# Tuning an antibody against ClpS, edit by edit

The surface this antibody covers centers on a loop of ClpS, where two aspartates lead into a proline and an isoleucine. Neighboring helices add tyrosines and a histidine, so the patch mixes negative charge, exposed backbone and nonpolar side chains. The target is the ATP-dependent Clp protease adapter protein ClpS from Micrococcales, and the binder is an antibody Fv.

Target sequence: MSISTLAEPVEQSAVENSPAQDASGEHPWSVVVWDDPINTMDYVSYVFQSYFGYGKERAEALMLQVHNGGKAVVSRGAREKAETDMMAMHSFGLQATVRKGSDV

Starting binder: VH: QVQLQQSGPRLVRPSQTLSLTCAISGDSITNTNVAWSWIRQSPSRGLEWLGRTIFKVMWFNDYAVSVKSRITVNPDTSRNQFTLQLNSVTPEDTALYYCARFNGGGGRYAFDYWGQGTLVTVSS VL: QSALTQPASVSGSPGQSITISCTGTSSDVRSLYYLTWYQQHPDKAPKVLLYYVNKRASGVSSRFSGSKSGNTASLTISGLQAEDQADYHCSSATMPNSGVFGGGTKLTVL

The two are predicted to dock like this:
């Protein structure tokens, strides 16, 4: 998958490994979008608004975390939802990974 | 083979608008994996990126801070070309202007195809 | 805004190895992250040599290699040849400024 090699030193982190903390019933999987030099700030914000339905203020805050901090957690949920959201980010041409746990 | 062919005037008077065209063959201007860019080169400044346009679901533009108030990059899908428009030029805008494709696909980020260059002189 | 600093000129004799440096500023730790080297012969557009610090572009001789240490990237040309006489540019693509270029280095083959 070319996206994993584009935006970050990819750990092979597609696997689940936070089972005990997930017993709380929280959303244990996070979707992380990574900074990349081809996509503009406005496009990244557009994707967050159009796919996730976030308001402009939230989408721009997440985009600025990507831009300024190199990455942002854009979605959380069960594994299947997180993988679906990651694949959606890839379809928009963004660099995205899924991580176990409620925090990035 | 991807080729970028430039055209436009070589002499522009101060305060006028510099306009250059870059025609693309061997690729589509709507290629979503690339950005279509303008770069200029002068002895005093070296290579200087000016701006770009990229097609995703729509056109997105990005411009260098130094020229942002004066620059427009416009795509033309019907002619498979894009233009540079730089307003209110001064002699400091005298340079060799290149269009270039910025390739973002596959994680290898570079300007991989360049136009032939157009030396533009801004002089009274 | 980051700047990339290169020596104005370097020289070497045929058969030798030379190194051209590209130093980012300490205020932009990402300045060398997506670093690309270009070769430019007189009256020609630049041509990609190396992507991502050390990945050779298609058709580029293994005599060209790249490395990074701290805030400095290096282009090394081994087995120097007359055709290597050219200008060499480093460039970094960070998200806010899609192309930051060094000042360029003129390589003279003696």
């Amino acid at each position: 998958m070319s996206i994993s090699t584009l935006a970050e030193p990819v750990e092979q982190s597609a696997v689940e490994n936070s089972p005990a903390q997930d017993a709380s019933g929280e959303h244990p999987w996070s979707v992380v979008v990574w900074d990349d030099p081809i996509n503009t700030m406005d496009y990244v914000s557009y994707v967050f608004q159009s796919y996730f339905g976030y308001g402009k203020e939230r989408a721009e805050a997440l985009m600025l975390q990507v831009h300024n901090g190199g990455k942002a957690v854009v979605s959380r949920g069960a594994r299947e939802k997180a993988e679906t959201d990651m694949m959606a980010m890839h379809s928009f041409g963004l660099q995205a990974t899924v991580r176990k746990g409620s925090d990035v | 083979q991807v080729q970028l062919q430039q055209s436009g005037p070589r002499l522009v008077r101060p305060s006028q608008t510099l306009s250059l065209t870059c025609a693309i063959s061997g690729d589509s201007i709507t290629n979503t994996n690339v950005a279509w860019s303008w770069i200029r080169q002068s002895p005093s400044r070296g290579l200087e990126w000016l701006g770009r346009t990229i097609f995703k679901v729509m056109w997105f533009n990005d411009y260098a801070v130094s020229v942002k108030s004066r620059i427009t990059v416009n795509p033309d899908t019907s002619r498979n070309q894009f233009t540079l428009q730089l307003n209110s030029v001064t002699p400091e805008d005298t340079a060799l202007y290149y269009c270039a494709r910025f390739n973002g696909g596959g994680g290898r980020y570079a300007f991989d195809y360049w136009g032939q260059g157009t030396l533009v002189t801004v002089s009274s | 805004q980051s700047a990339l600093t290169q020596p104005a000129s370097v020289s070497g004799s045929p058969g030798q190895s030379i190194t051209i440096s590209c130093t980012g500023t300490s205020s932009d730790v990402r300045s060398l992250y997506y670093l690309t080297w270009y070769q430019q012969h007189p009256d020609k557009a630049p041509k990609v040599l190396l992507y991502y610090v050390n990945k050779r572009a298609s058709g580029v001789s293994s005599r060209f290699s790249g490395s990074k240490s701290g805030n400095t990237a290096s282009l090394t040309i081994s087995g120097l040849q007359a055709e290597d006489q050219a200008d060499y540019h480093c460039s970094s693509a960070t998200m806010p400024n899609s192309g930051v270029f060094g000042g360029g280095t003129k390589l003279t083959v003696l």

All structures here are computed, and every effect on binding is a prediction drawn from the modelled interface, not a measurement. Binder residues carry HC (heavy chain) or LC (light chain), while unprefixed residues belong to the target. Numbering runs sequentially along each chain. Each mutant is compared with the parent sequence, meaning the best design so far.

## 1. HC F60Y

HC F60, in CDR-H2, rests against target T40, D42, Y43 and Y46, and this edit adds a hydroxyl to its ring. Predicted engagement of the target persists essentially unchanged, so the parent sequence stays.

The tyrosine keeps T40, D42 and Y43, though both it and HC M58 lose Y46. The hydroxyl seems tolerated but finds no hydrogen-bond partner on the target.

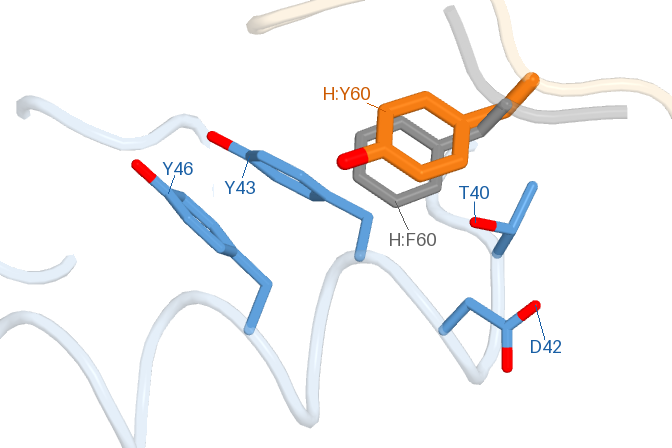
HC F60Y beside T40, D42, Y43 and Y46, with the old side chain in gray, the new one in orange and target residues in blue. Only one of the repeated predictions is pictured each time, with dashes for its possible hydrogen bonds; the description keeps to bonds found in a majority of the models.

## 2. LC R30K

LC R30, in CDR-L1, forms a salt bridge with target D35. The lysine mutant is predicted to be about as effective a binder as the parent sequence, and it is not kept.

The pose shifts, but lysine preserves the bridge and hydrogen-bonds to the backbone of H67. Either positive side chain can apparently serve this aspartate.

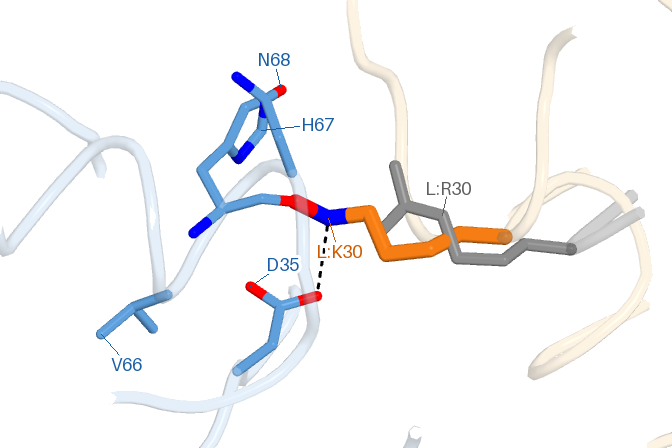
LC R30K with target D35, V66, H67 and N68.

## 3. LC Y33K

This edit puts lysine in place of a CDR-L1 tyrosine that has no steady target contact. With it, the modelled binder appears to outbind the parent sequence, and LC Y33K is carried forward.

The lysine makes no steady contact either, although HC D62 now meets T40. Extra positive charge may suit the acidic loop, but the contacts do not clearly explain the gain.

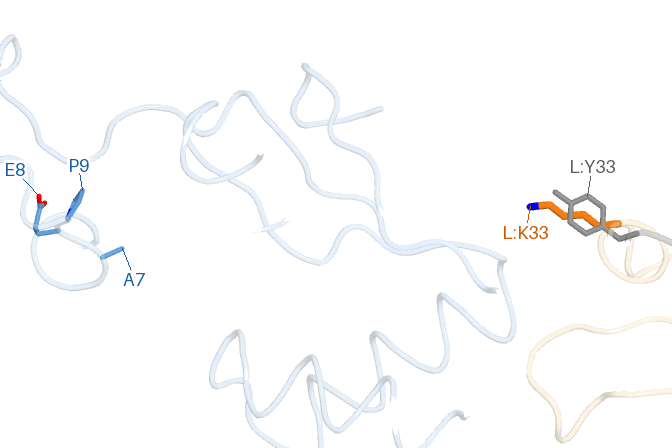
LC Y33K with target A7, E8 and P9.

## 4. HC M58V

HC M58, in CDR-H2, lies against Y46 on a target helix. In the prediction, swapping it for valine appears to compromise binding, so methionine stays.

Valine has no steady hold on the target. The pose shifts, HC V57 also leaves Y46, and LC R30 loses its salt bridge to D35. The short, branched side chain probably lacks the reach this spot needs.

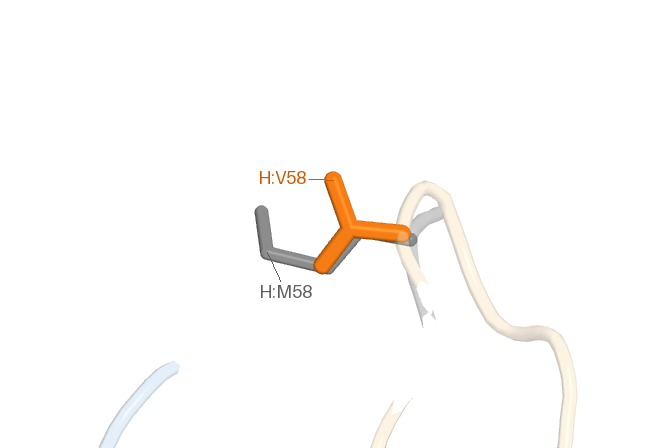
HC M58V, with the old binder laid onto the new pose.

## 5. HC F102Y + LC P96S

HC F102, in CDR-H3, sits against P37 and I38, while LC P96, in CDR-L3, has no steady partner in the current parent sequence. The pair of edits yields a binder expected to grip the target more firmly, and both are kept.

HC Y102 holds the same partners, and LC S96 touches M41. LC Y34 gains a hydrogen bond to the D35 backbone, and LC M95 reaches V44. Removing proline may let CDR-L3 settle closer, but neither edit can be credited alone.

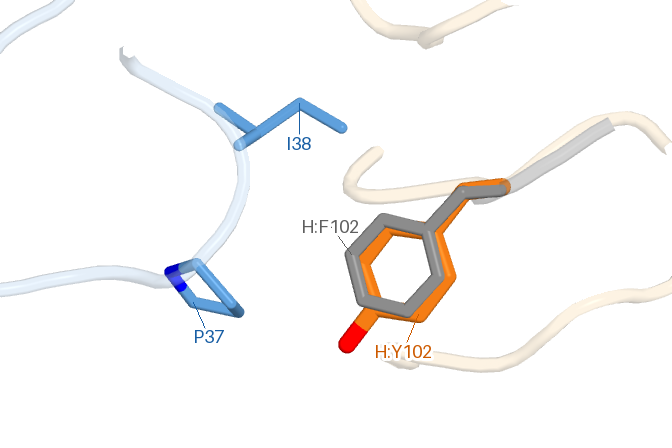
HC F102Y with target P37 and I38, the old binder laid onto the new pose.

## 6. HC R52I + HC K56D

In CDR-H2, HC R52 hydrogen-bonds to the backbone of P37, while HC K56 hydrogen-bonds to N39 and leans on Y43. Predicted engagement by the double mutant wanes sharply, and it is set aside.

The mutant cannot be placed on the target with confidence, so there are no new contacts to read. Losing both hydrogen-bond donors and adding negative charge near an acidic surface are plausible causes, though the two edits cannot be separated.

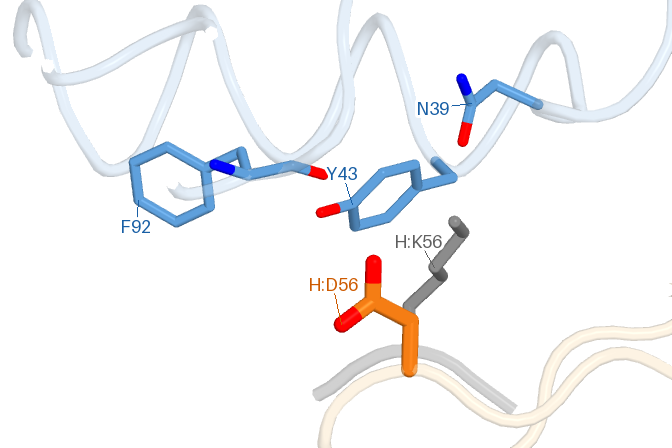
HC K56D with target N39, Y43 and F92, the mutant laid onto the earlier design's pose.

## 7. LC Y34W

LC Y34, in CDR-L1, hydrogen-bonds to the D35 backbone and contacts D36 and P37. The tryptophan mutant is a stronger predicted binder and becomes the parent sequence.

The indole lies across D35, D36 and P37, and HC Y109 picks up I38. The tyrosine's hydrogen bond goes, as do the LC R30 bond to the H67 backbone and the LC A93 contact with P37. Broader coverage of the loop seems to outweigh those losses.

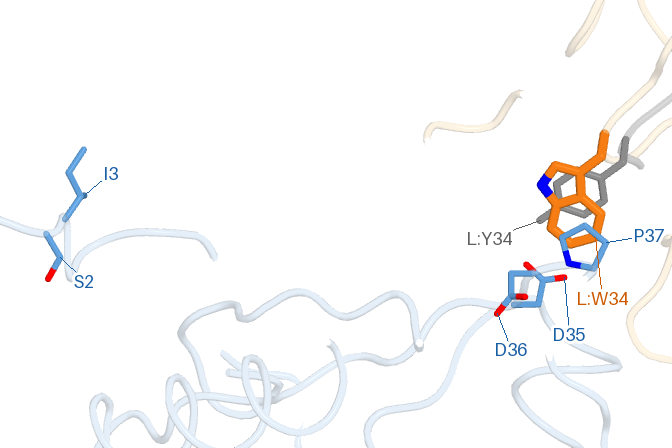
LC Y34W with target S2, I3, D35, D36 and P37.

## 8. LC W34H

Histidine now replaces the tryptophan that spans D35, D36 and P37. With LC W34H in place, the modelled binder appears to underperform the parent sequence, so tryptophan remains.

The smaller ring touches only P37. LC A93 regains its own contact with that proline, but this apparently cannot make up for leaving the aspartates.

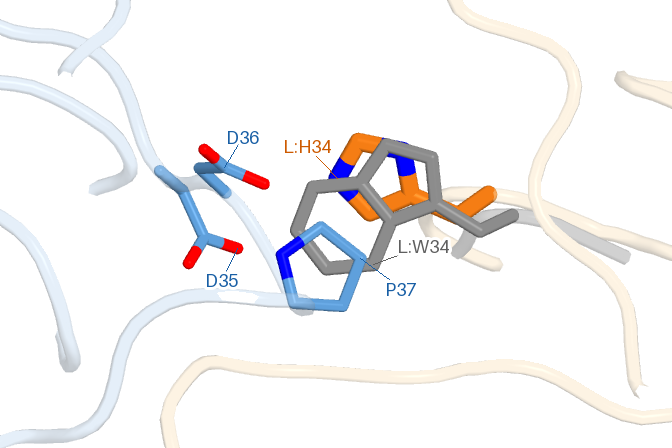
LC W34H with target D35, D36 and P37.

## 9. LC M95S

LC M95, in CDR-L3, touches D35, M41, V44, V66 and H67. Shortening it to serine appears to boost computed binding, and the edit joins the parent sequence.

LC S95 hydrogen-bonds to H67 through its own backbone. LC R30 gains a salt bridge to D35 and a hydrogen bond to the D36 backbone, and HC Y109 bonds to Q95. Meanwhile, HC D62 leaves T40, and LC K33 gives up a salt bridge it has by now formed with D35. Despite its many contacts, methionine may hold its neighbors back from better polar pairings.

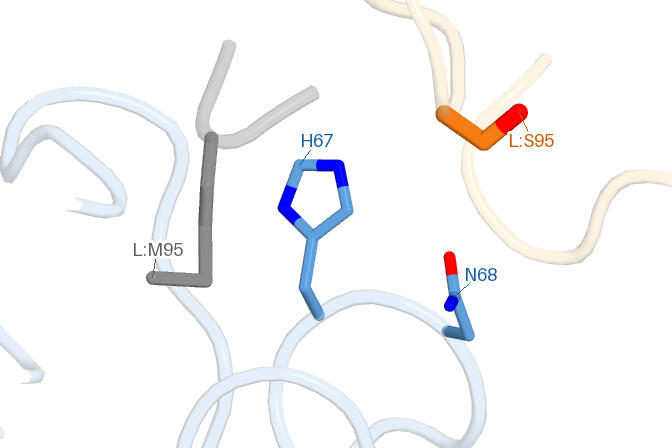
LC M95S with target H67 and N68, the old binder laid onto the new pose.

## 10. LC T94H

Next door, LC T94 only grazes H67. Histidine here yields a binder predicted to grip the target far less firmly, and the edit is dropped.

The new ring contacts H67, and the pose shifts. LC S95 gains hydrogen bonds to D35 and H67, and LC K33 bridges to D35, but LC R30 loses its bonds to D35 and D36. The added bulk probably disturbs an arrangement worth more than the replacements.

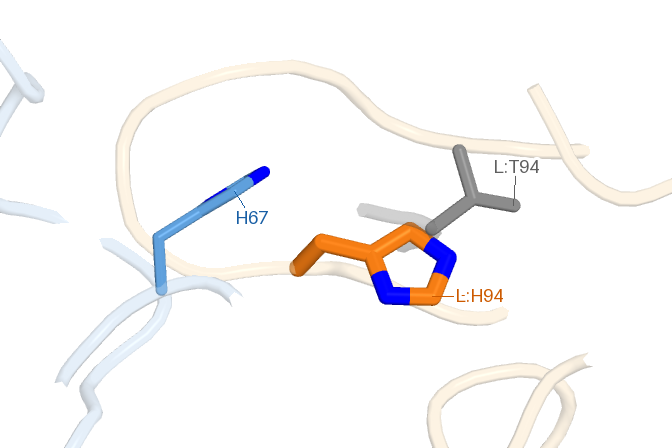
LC T94H with target H67, the old binder laid onto the new pose.

## 11. LC W34Q

This edit trades the indole covering D35, D36 and P37 for a flexible amide. Predicted engagement falls steeply, and the parent sequence stands.

Glutamine reaches only P37. The pose moves, and LC R30 loses both the D36 backbone and H67. Together with the tyrosine and histidine results, this suggests that a broad aromatic face is what counts here.

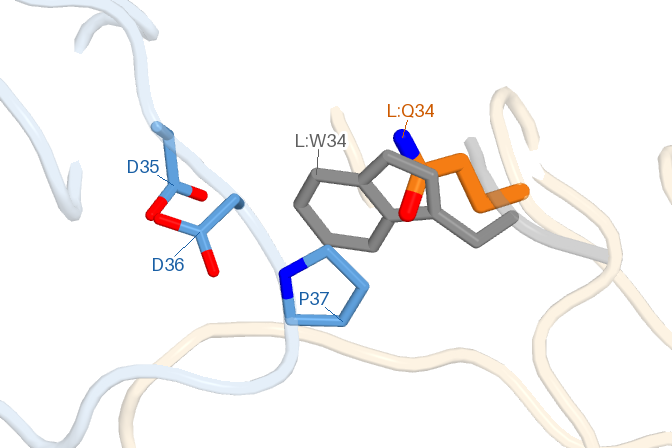
LC W34Q with target D35, D36 and P37.

## 12. LC R30S + LC K33N

LC R30 bridges to D35, hydrogen-bonds to the D36 backbone and rests on H67, while LC K33 just brushes D35 and G70. The double mutant is a much weaker predicted binder and is not kept.

In the shifted pose, serine has no steady contact, asparagine touches target L6, and LC S95 loses its backbone bond to H67. Removing two positive charges beside the acidic loop is a likely cause, though this mutant cannot apportion the loss.

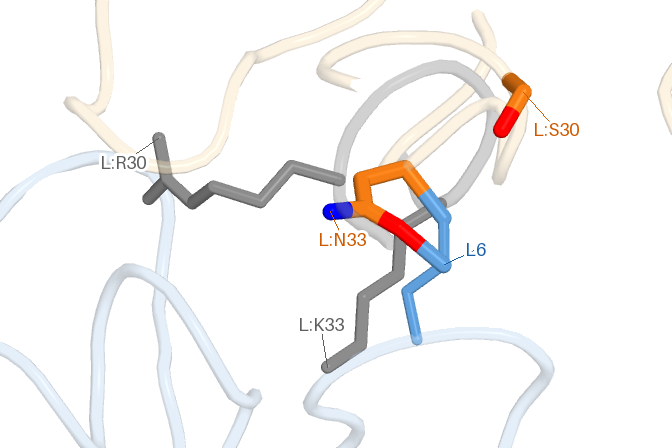
LC R30S + LC K33N with target L6, the old binder laid onto the new pose.

## 13. HC K56W

HC K56 hydrogen-bonds to N39 and lies against Y43. With tryptophan in its place, the modelled binder appears to fall far short of the parent sequence, so lysine stays.

The indole touches I38, N39, Y43, F92 and G93, HC V57 meets F92, and LC N97 bonds to the N39 backbone. However, the lysine's hydrogen bond is gone, HC R52 releases the P37 backbone, and HC V57 and HC M58 both leave Y46. The large ring seems to win its contacts at the expense of the rest of CDR-H2.

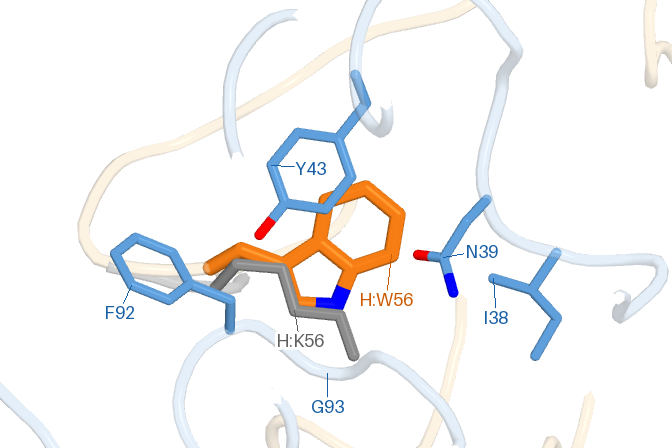
HC K56W with target I38, N39, Y43, F92 and G93, the old binder laid onto the new pose.

## 14. LC R30T

Here threonine replaces the arginine that engages D35, D36 and H67, with LC K33 left intact. The edit is predicted to compromise binding severely and is discarded.

Threonine finds no steady partner, and the pose shifts. LC K33 takes over the bridge to D35, HC D62 meets T40, and LC S95 trades its backbone bond to H67 for another hydrogen bond to that residue. Since lysine is tolerated in mutant 2, LC position 30 itself seems to need a long, positive side chain.

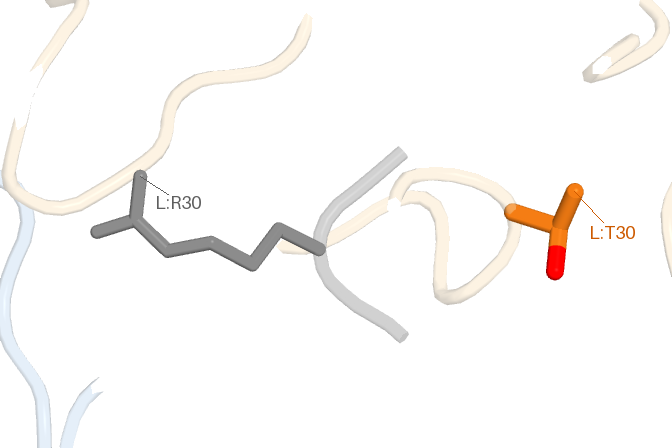
LC R30T, with the old binder laid onto the new pose.

## 15. HC Y102L

HC Y102 covers P37 and I38. Leucine yields a binder expected to grip less firmly than the parent sequence, so tyrosine is retained.

Leucine keeps I38 but misses P37, and HC Y109 loses its hydrogen bond to Q95. Aromatic rings often sit well against proline, which may explain why both phenylalanine and tyrosine make that contact.

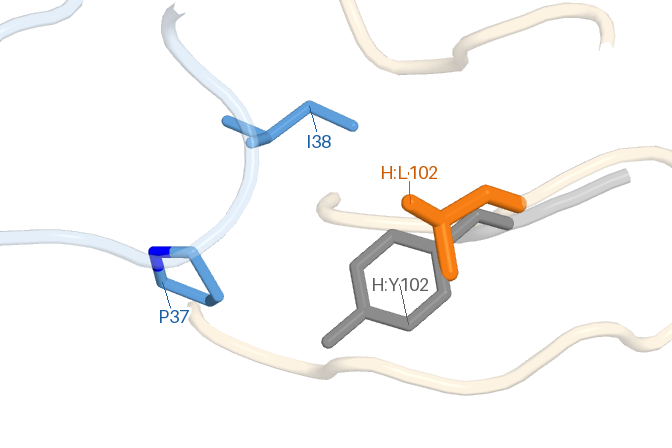
HC Y102L with target P37 and I38.

## What ClpS wants from a binder

The best design is mutant 9, which carries HC F102Y + LC Y33K + LC Y34W + LC M95S + LC P96S. It is predicted to bind far better than the start, and its interface is modelled with confidence.

Final binder: VH: QVQLQQSGPRLVRPSQTLSLTCAISGDSITNTNVAWSWIRQSPSRGLEWLGRTIFKVMWFNDYAVSVKSRITVNPDTSRNQFTLQLNSVTPEDTALYYCARYNGGGGRYAFDYWGQGTLVTVSS VL: QSALTQPASVSGSPGQSITISCTGTSSDVRSLKWLTWYQQHPDKAPKVLLYYVNKRASGVSSRFSGSKSGNTASLTISGLQAEDQADYHCSSATSSNSGVFGGGTKLTVL

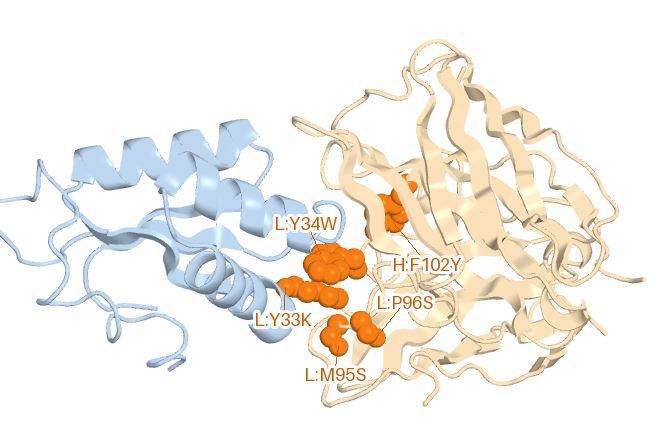
The final complex, with the target in pale blue, the binder in pale orange and side chains that differ from the start as orange spheres.

The predictions favor a binder built around the target loop from D35 to T40. Its acidic end prefers a long, positive side chain at LC 30 and a broad aromatic at LC 34, where tryptophan is the best of those tried. P37 and I38 suit a ring at HC 102, with HC Y109 alongside and HC R52 bonding to their backbone.

Toward the helix, the models favor lysine at HC 56 for N39 and Y43, methionine's reach at HC 58 for Y46, and either phenylalanine or tyrosine at HC 60. Near H67, they prefer small residues: threonine at LC 94 and serine at LC 95.

The predictions argue against short, neutral residues at LC 30, smaller side chains at LC 34, HC 58 or HC 102, and replacing HC R52 and HC K56 together with residues that cannot donate their hydrogen bonds. They also disfavor bulky rings at HC 56 and LC 94, where new contacts come at the cost of those their neighbors already make.